Target, a SnoaL-like domain-containing protein from Cyanophyceae: MRQMIDNQALLLKTVEDALAAWNRKDVKAFSEYFTENAEFTDVVGQLMPNRAEIERLHTQPFTTVLKKAQLETKEIRVKAIRSDVASVDIKWETTGHTKPDGTLLPSRYGLLHLVAVETGDCAISKQEMCSKFAVAHNVDYTATYRAREAKAVAK

Starting minibinder, 67 residues: NNSPKGHGTLPLIEYILDWLEYLYKKKPDPILKEAIELAEKMLDTGKIDEEKANIAYNVREYFIKRQ

Predicted starting complex, target first:
Amino acid sequence: MRQMIDNQALLLKTVEDALAAWNRKDVKAFSEYFTENAEFTDVVGQLMPNRAEIERLHTQPFTTVLKKAQLETKEIRVKAIRSDVASVDIKWETTGHTKPDGTLLPSRYGLLHLVAVETGDCAISKQEMCSKFAVAHNVDYTATYRAREAKAVAK
Amino acid sequence: NNSPKGHGTLPLIEYILDWLEYLYKKKPDPILKEAIELAEKMLDTGKIDEEKANIAYNVREYFIKRQ
Repeated sequence: MRQMIDNQALLLKTVEDALAAWNRKDVKAFSEYFTENAEFTDVVGQLMPNRAEIERLHTQPFTTVLKKAQLETKEIRVKAIRSDVASVDIKWETTGHTKPDGTLLPSRYGLLHLVAVETGDCAISKQEMCSKFAVAHNVDYTATYRAREAKAVAK
Repeated sequence: NNSPKGHGTLPLIEYILDWLEYLYKKKPDPILKEAIELAEKMLDTGKIDEEKANIAYNVREYFIKRQ
């Protein structure tokens, strides 16, 4: 049996590269990490029902309210489901996002859940695992995080 | 459910309202004012009307594209 460690390392690199595309606001590169019919639910509950809509609906925010935003991963957990399907859970913090008028907003904390699938060979290396995300569900955990932080300080 | 998804959450309505108010401040328009009032009522009552949420969303989209 092939060790799942190599597949998880490649998947983790894919996740990190996708988030790096998000951080540089490269909406085309970011959207290409998703399957054609991927569904992405964002932190406000907006559903983006395919890759084209993921690209379209990130374009305007990447030039405005998210232009200076930076996402930092706090924890990444990978769970193999099948040889070609995994789930990924990411705890993240976002800073630098703004209201439409440019007013800086406080940090947000969240959980991003991804379902990754193997889609075939990558164009650059025909033997690399080429994973894409079929599902993304993002949840705002700022209130929960701050409640836990306040409890820890009071102890 | 075949309706446009995501228009029926209070956080999305709040995000849409922030944009509608910004757009109105830059260039007042009665269509923006009506959409603002729809969004404000949903936030005030905590009750979402999906048809009105879609109107507010689409008004925002229309004016964003014309900036």

The target's site spans a strand (Gly45 to Leu47), helical residues (Glu53, Arg56, Leu57, Gln60, Pro61) and loops (Val44, Pro49, Thr64, Val65, Pro100, Asp101). The binder meets it with its opening loop and helices 1 and 3. None of these binders has been made or tested, so structures and outcomes are all computed. Each design alters the baseline, the best binder so far.

## Design 1: Scattered positions

Problem: What happens with tyrosine in place of both Lys5 and Arg60, lysine in place of Glu40 and leucine in place of Ile64?

Solution: The design is predicted to bind better and becomes the baseline. Tyr5 keeps lysine's contact with target Leu47, and Leu64 still rests on target Gln60. Position 60 loses its hydrogen bond to that glutamine, while position 40 stays off the interface. These contacts don't explain the gain.

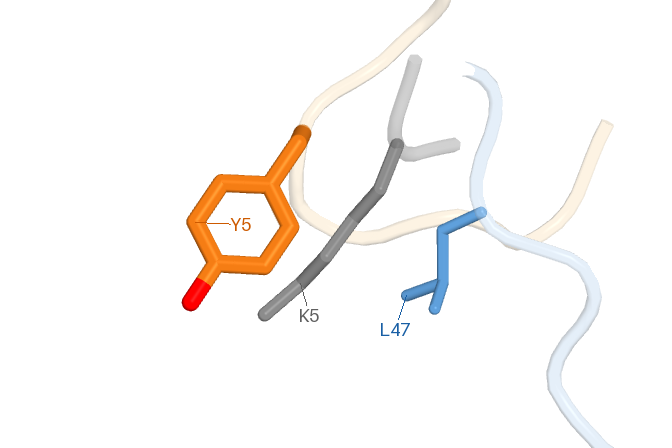
Tyrosine (orange) in place of Lys5 (gray), beside target Leu47 (blue). In every panel, a dashed line is a polar contact in that particular model; the text counts only contacts that most of the models share.

## Design 2: The C-terminal end

Problem: How about proline in place of Tyr57, phenylalanine in place of Glu61, arginine in place of Lys65 and methionine in place of Gln67?

Solution: It scores far below the baseline, with no reliable pose. The side chains that hydrogen-bonded to target Gln46 (Tyr57) and formed a salt bridge with target Arg56 (Glu61) are gone, and proline may disrupt helix 3.

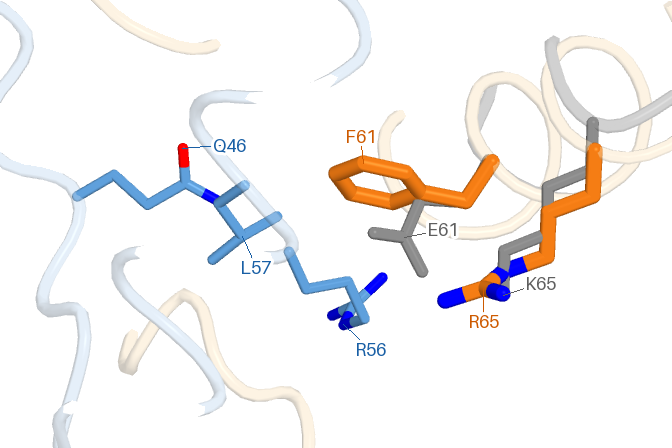
Phe61 and Arg65 overlaid on the baseline pose, near target Gln46, Arg56 and Leu57.

## Design 3: Along helix 1

Problem: What about isoleucine in place of Leu12, tyrosine in place of Trp19 and leucine in place of Tyr22?

Solution: Predicted binding is much worse, and the binder's placement is uncertain. In the baseline, Leu12 lies against target Val44 and Gln46, Trp19 spans target Gln60, Thr64, Val65 and Pro100, and Tyr22 covers target Pro100 and Asp101. Hydrophobic character alone seems insufficient, so shape probably matters.

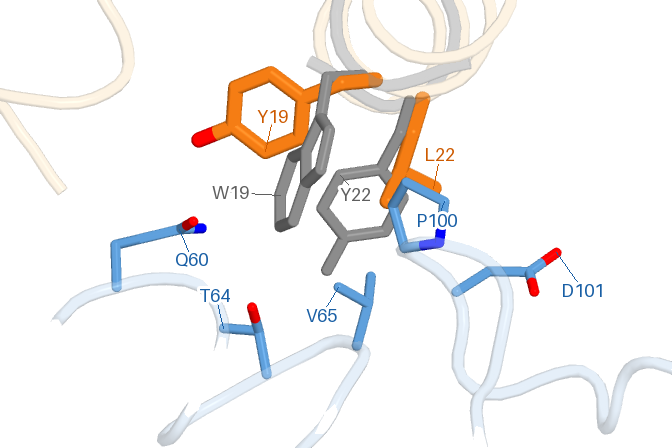
Tyr19 and Leu22 overlaid on the baseline pose, near target Gln60, Val65 and Pro100.

## Design 4: Opening loop and helix 2

Problem: What follows from serine in place of Asn1, lysine in place of Tyr5, isoleucine in place of Gly8 and glutamate in place of Leu38?

Solution: The prediction is about level, and the baseline stays. Position 5 loses its hold on target Leu47, suggesting that contact matters little here. The other positions make no lasting contact before or after.

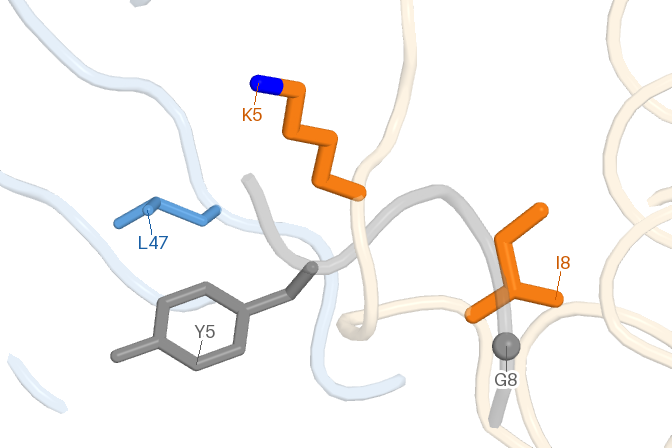
Lys5 and Ile8, with target Leu47.

## Design 5: Helices 1 and 3

Problem: What comes of lysine in place of Pro11, tryptophan in place of Tyr15, glutamine in place of Glu61 and phenylalanine in place of Leu64?

Solution: The design comes out far behind in the prediction. Lys11 adds a salt bridge to target Asp140, and both larger rings reach target Pro61. But the pose shifts, Thr9 leaves target Gly45, and Gln61 offers target Arg56 a hydrogen bond instead of a salt bridge. New contacts need not mean a better fit.

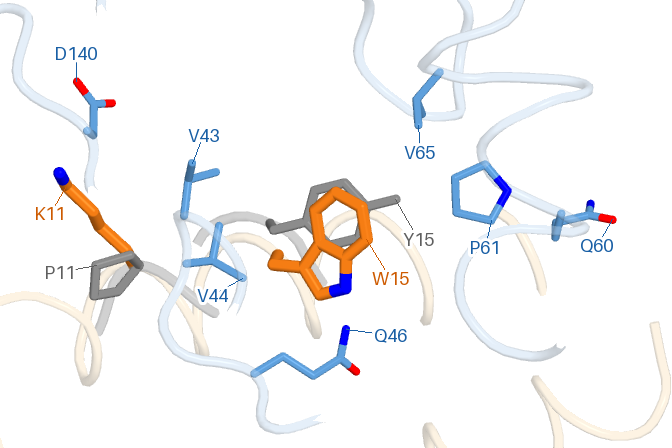
Trp15 and Lys11, with target residues including Val44, Pro61, Val65 and Asp140.

## Design 6: Across both helices

Problem: How does the binder fare with valine in place of Leu12, arginine in place of Tyr22, asparagine in place of Leu64 and proline in place of Lys65?

Solution: It is predicted to bind far worse and finds no convincing pose. Valine shortens the side chain facing target Val44, while arginine and asparagine put polar groups where Tyr22 and Leu64 packed against the target.

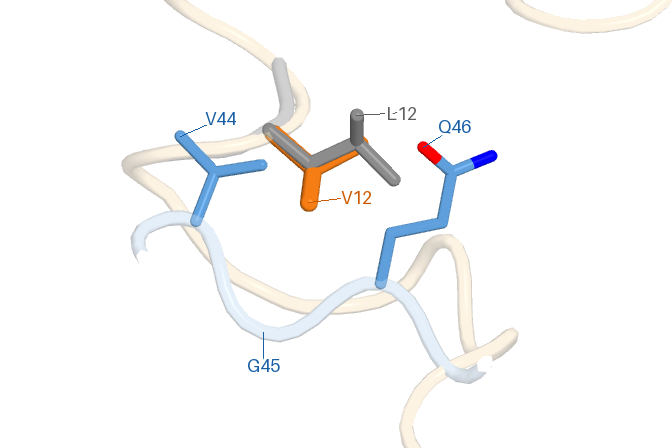
Val12 overlaid on the baseline pose, near target Val44, Gly45 and Gln46.

## Design 7: Moving a charge

Problem: What about lysine in place of Leu12, isoleucine in place of Leu64 and leucine in place of Lys65?

Solution: The combination is predicted to destabilize the complex greatly. Leu65 removes a like charge near target Arg56, and Ile64 still meets target Gln60. Lys12 keeps leucine's partners but brings charge beside hydrophobic target Val44, a plausible cost. Tyr15 also loses target Val65.

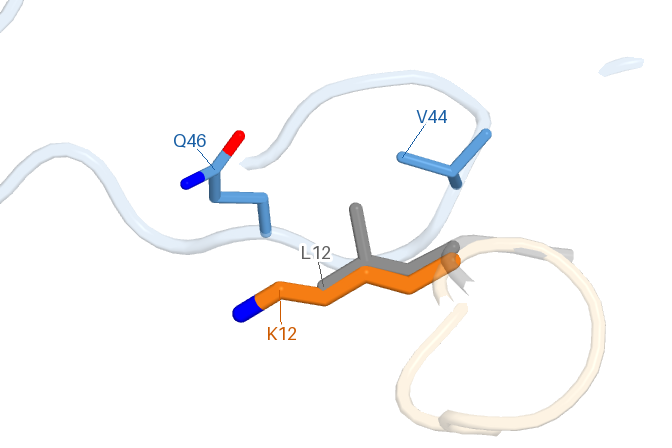
Lys12 beside target Val44 and Gln46.

## Design 8: Tyrosines and a glutamate

Problem: What happens with leucine in place of Tyr22, histidine in place of Tyr57 and methionine in place of Glu61?

Solution: It scores well below the baseline. Leu22 retains target Pro100 and Asp101, but His57 and Met61 only graze target Gln46 and Arg56. The lost hydrogen bond and salt bridge are likely contributors.

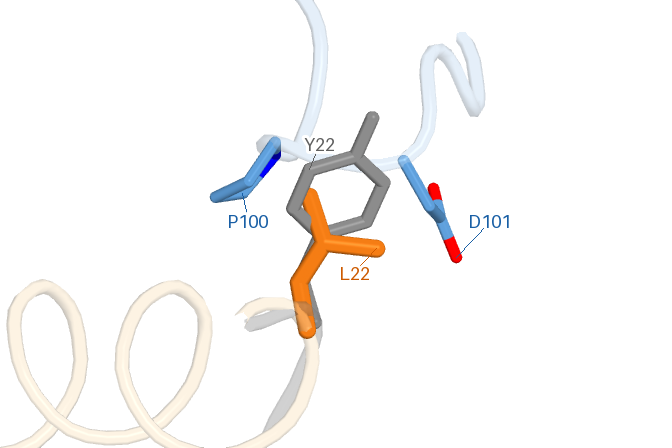
Leu22 against target Pro100 and Asp101.

## Design 9: Loop and helices

Problem: How about serine in place of Thr9, leucine in place of Pro11, arginine in place of Tyr22 and glycine in place of Glu61?

Solution: Predicted binding falls sharply, with no trustworthy pose. Baseline Thr9 hydrogen-bonds to the backbone of target Val44, and Pro11 nestles against that residue. Their replacements may loosen this junction, while glycine cannot pair with target Arg56.

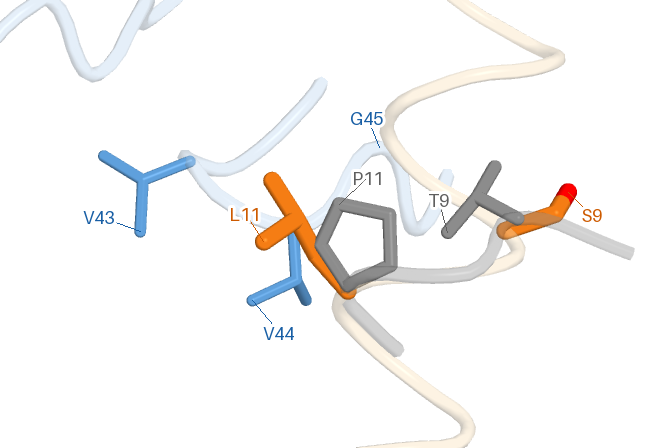
Ser9 and Leu11 overlaid on the baseline pose, near target Val43, Val44 and Gly45.

## Design 10: Charges on helix 1

Problem: What follows from glutamate in place of both Leu12 and Tyr22, and arginine in place of Tyr15?

Solution: The design lands far behind in the prediction, its position unresolved. The original residues covered target Val44, Pro100 and Val65, nonpolar surfaces where burying charge is probably costly.

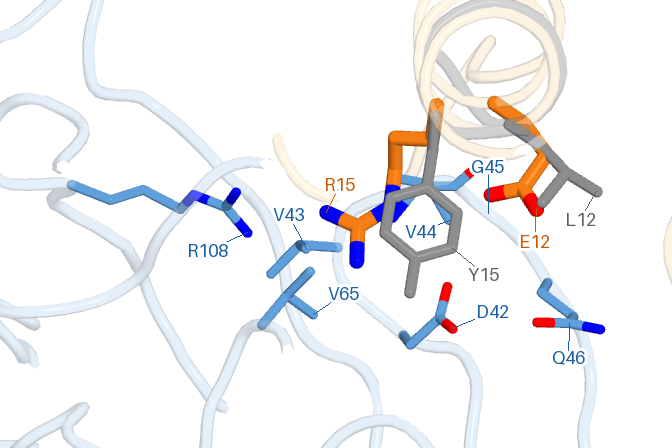
Glu12 and Arg15 overlaid on the baseline pose, near target residues including Val44 and Val65.

## Design 11: Amides and a ring

Problem: What comes of asparagine in place of both Asp18 and Tyr57, and tyrosine in place of Leu64?

Solution: It is predicted to bind much worse, without a dependable pose. Asp18 had leaned on target Pro100. Asn57 may be too short to reach target Gln46, and Tyr64 may crowd target Gln60.

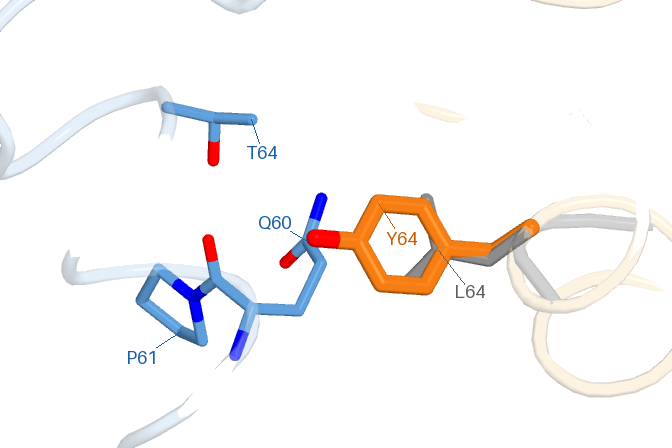
Tyr64 overlaid on the baseline pose, near target Gln60, Pro61 and Thr64.

## Design 12: Arginines and a glycine

Problem: What about arginine in place of both Leu12 and Tyr22, and glycine in place of Glu61?

Solution: It scores far below the baseline, and no clear pose emerges. Charged groups now replace the packing on target Val44 and Pro100, and target Arg56 loses its acidic partner. Any of these could be responsible.

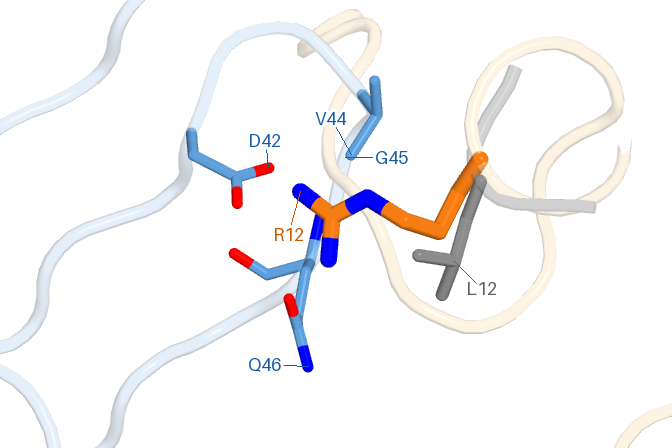
Arg12 overlaid on the baseline pose, near target Asp42, Val44, Gly45 and Gln46.

## Design 13: Opening loop and helix 3

Problem: What happens with proline in place of Ser3, valine in place of Gly8 and lysine in place of Asn54?

Solution: The design comes out ahead in the prediction and becomes the baseline. None of these positions had a lasting contact, and only Pro3 now brushes the target, at Glu53 and Arg56. Tyr15 loses target Val65, but Tyr5 gains packing on target Pro49 and Glu53, plus a hydrogen bond to the latter. Proline and valine may stiffen the loop in a useful shape, though neither is tested alone.

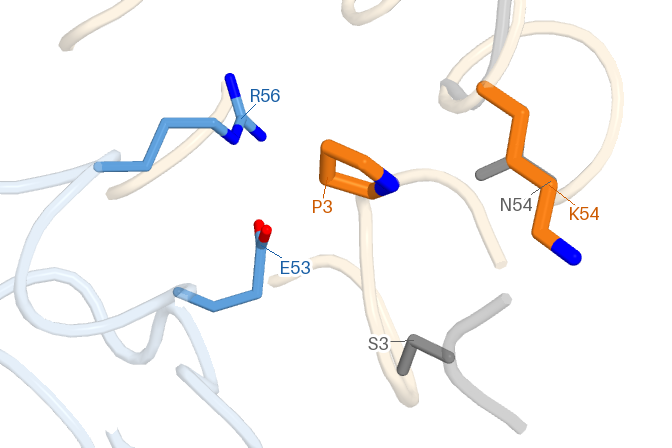
Pro3 and Lys54 with target Glu53 and Arg56, the old binder overlaid on the new pose.

## Design 14: Rearranging the rings

Problem: How about tyrosine in place of Leu12, isoleucine in place of Tyr57 and phenylalanine in place of Leu64?

Solution: This is predicted to destabilize the complex severely. Tyr12 lacks the backbone hydrogen bond that Leu12 now makes with target Val44, and positions 12 and 57 both lose target Gln46. Phe64 keeps target Gln60, but the pose shifts, perhaps to accommodate the rings, separating Tyr5 from target Glu53 and Glu61 from target Arg56.

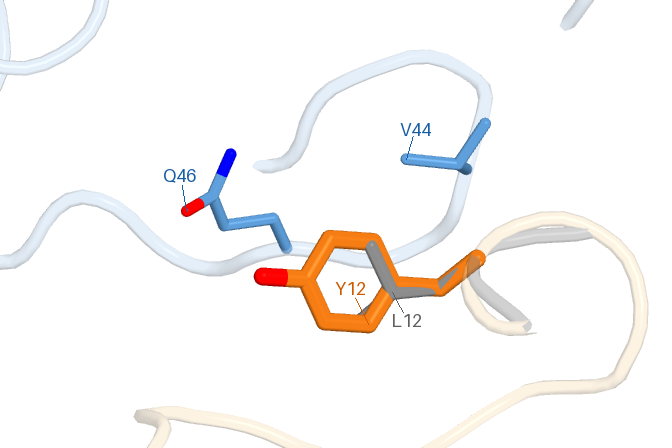
Tyr12 with target Val44 and Gln46, the old binder overlaid on the new pose.

## Design 15: Facing the strand

Problem: What follows from leucine in place of Tyr5, methionine in place of Thr9 and histidine in place of Leu12?

Solution: Predicted binding is far worse. His12 preserves leucine's contacts, but Leu5 and Met9 merely skim the target, lacking the hydroxyls suited to bonding with target Glu53 and Val44. Tyr57 also loses its hydrogen bond to target Gln46.

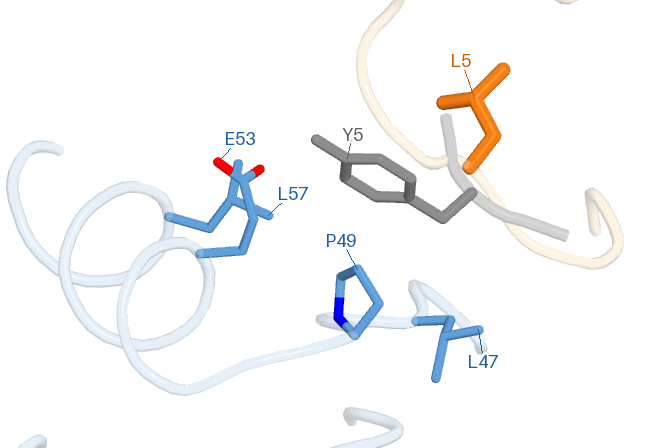
Leu5 with target Leu47, Pro49, Glu53 and Leu57.

## Design 16: Loop and helix 1

Problem: What comes of serine in place of His7, methionine in place of Leu12 and arginine in place of Trp19?

Solution: It scores far below the baseline, with its placement in doubt. His7 only grazed target Gly45, so likelier causes are a more flexible side chain at target Val44 and the loss of tryptophan's broad ring over target Val65 and Pro100.

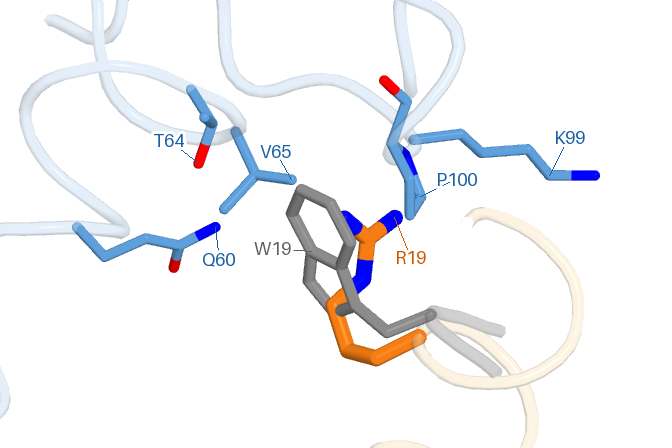
Arg19 overlaid on the baseline pose, near target Gln60, Thr64, Val65, Lys99 and Pro100.

## What the target wants

Design 13, which carries design 1's substitutions, is the best overall and is predicted to bind far better than the start.

Final sequence: NNPPYGHVTLPLIEYILDWLEYLYKKKPDPILKEAIELAKKMLDTGKIDEEKAKIAYNVYEYFLKRQ

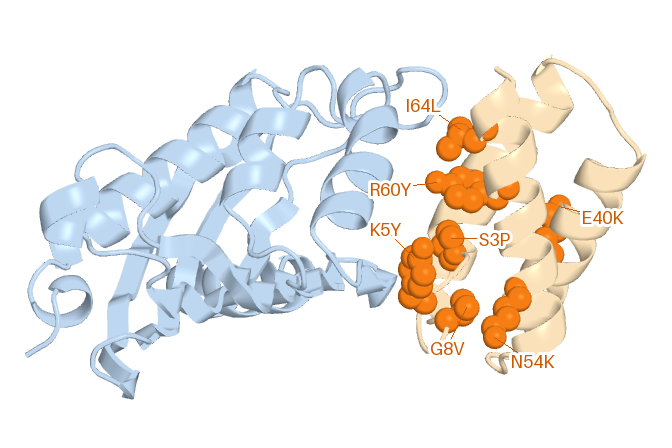
The final complex, target pale blue and binder pale orange, with side chains that differ from the start as orange spheres.

The predictions favor compact packing on target Val44 from Pro11 and Leu12, and aromatic cover over target Pro100 from Trp19 and Tyr22, with the tryptophan also reaching target Val65. They favor hydroxyls on Tyr5, Thr9 and Tyr57 for target Glu53, the Val44 backbone and Gln46, respectively. An acid at position 61 suits target Arg56, and a branched hydrophobic residue at 64 suits target Gln60.

They argue against charge on the packing face of helix 1, rings at position 64, proline in helix 3, and replacing Leu12, Tyr22, Tyr57 or Glu61. Both predicted gains leave those residues intact and come with changes around the edges. Because substitutions always come in groups, each individual preference remains an inference.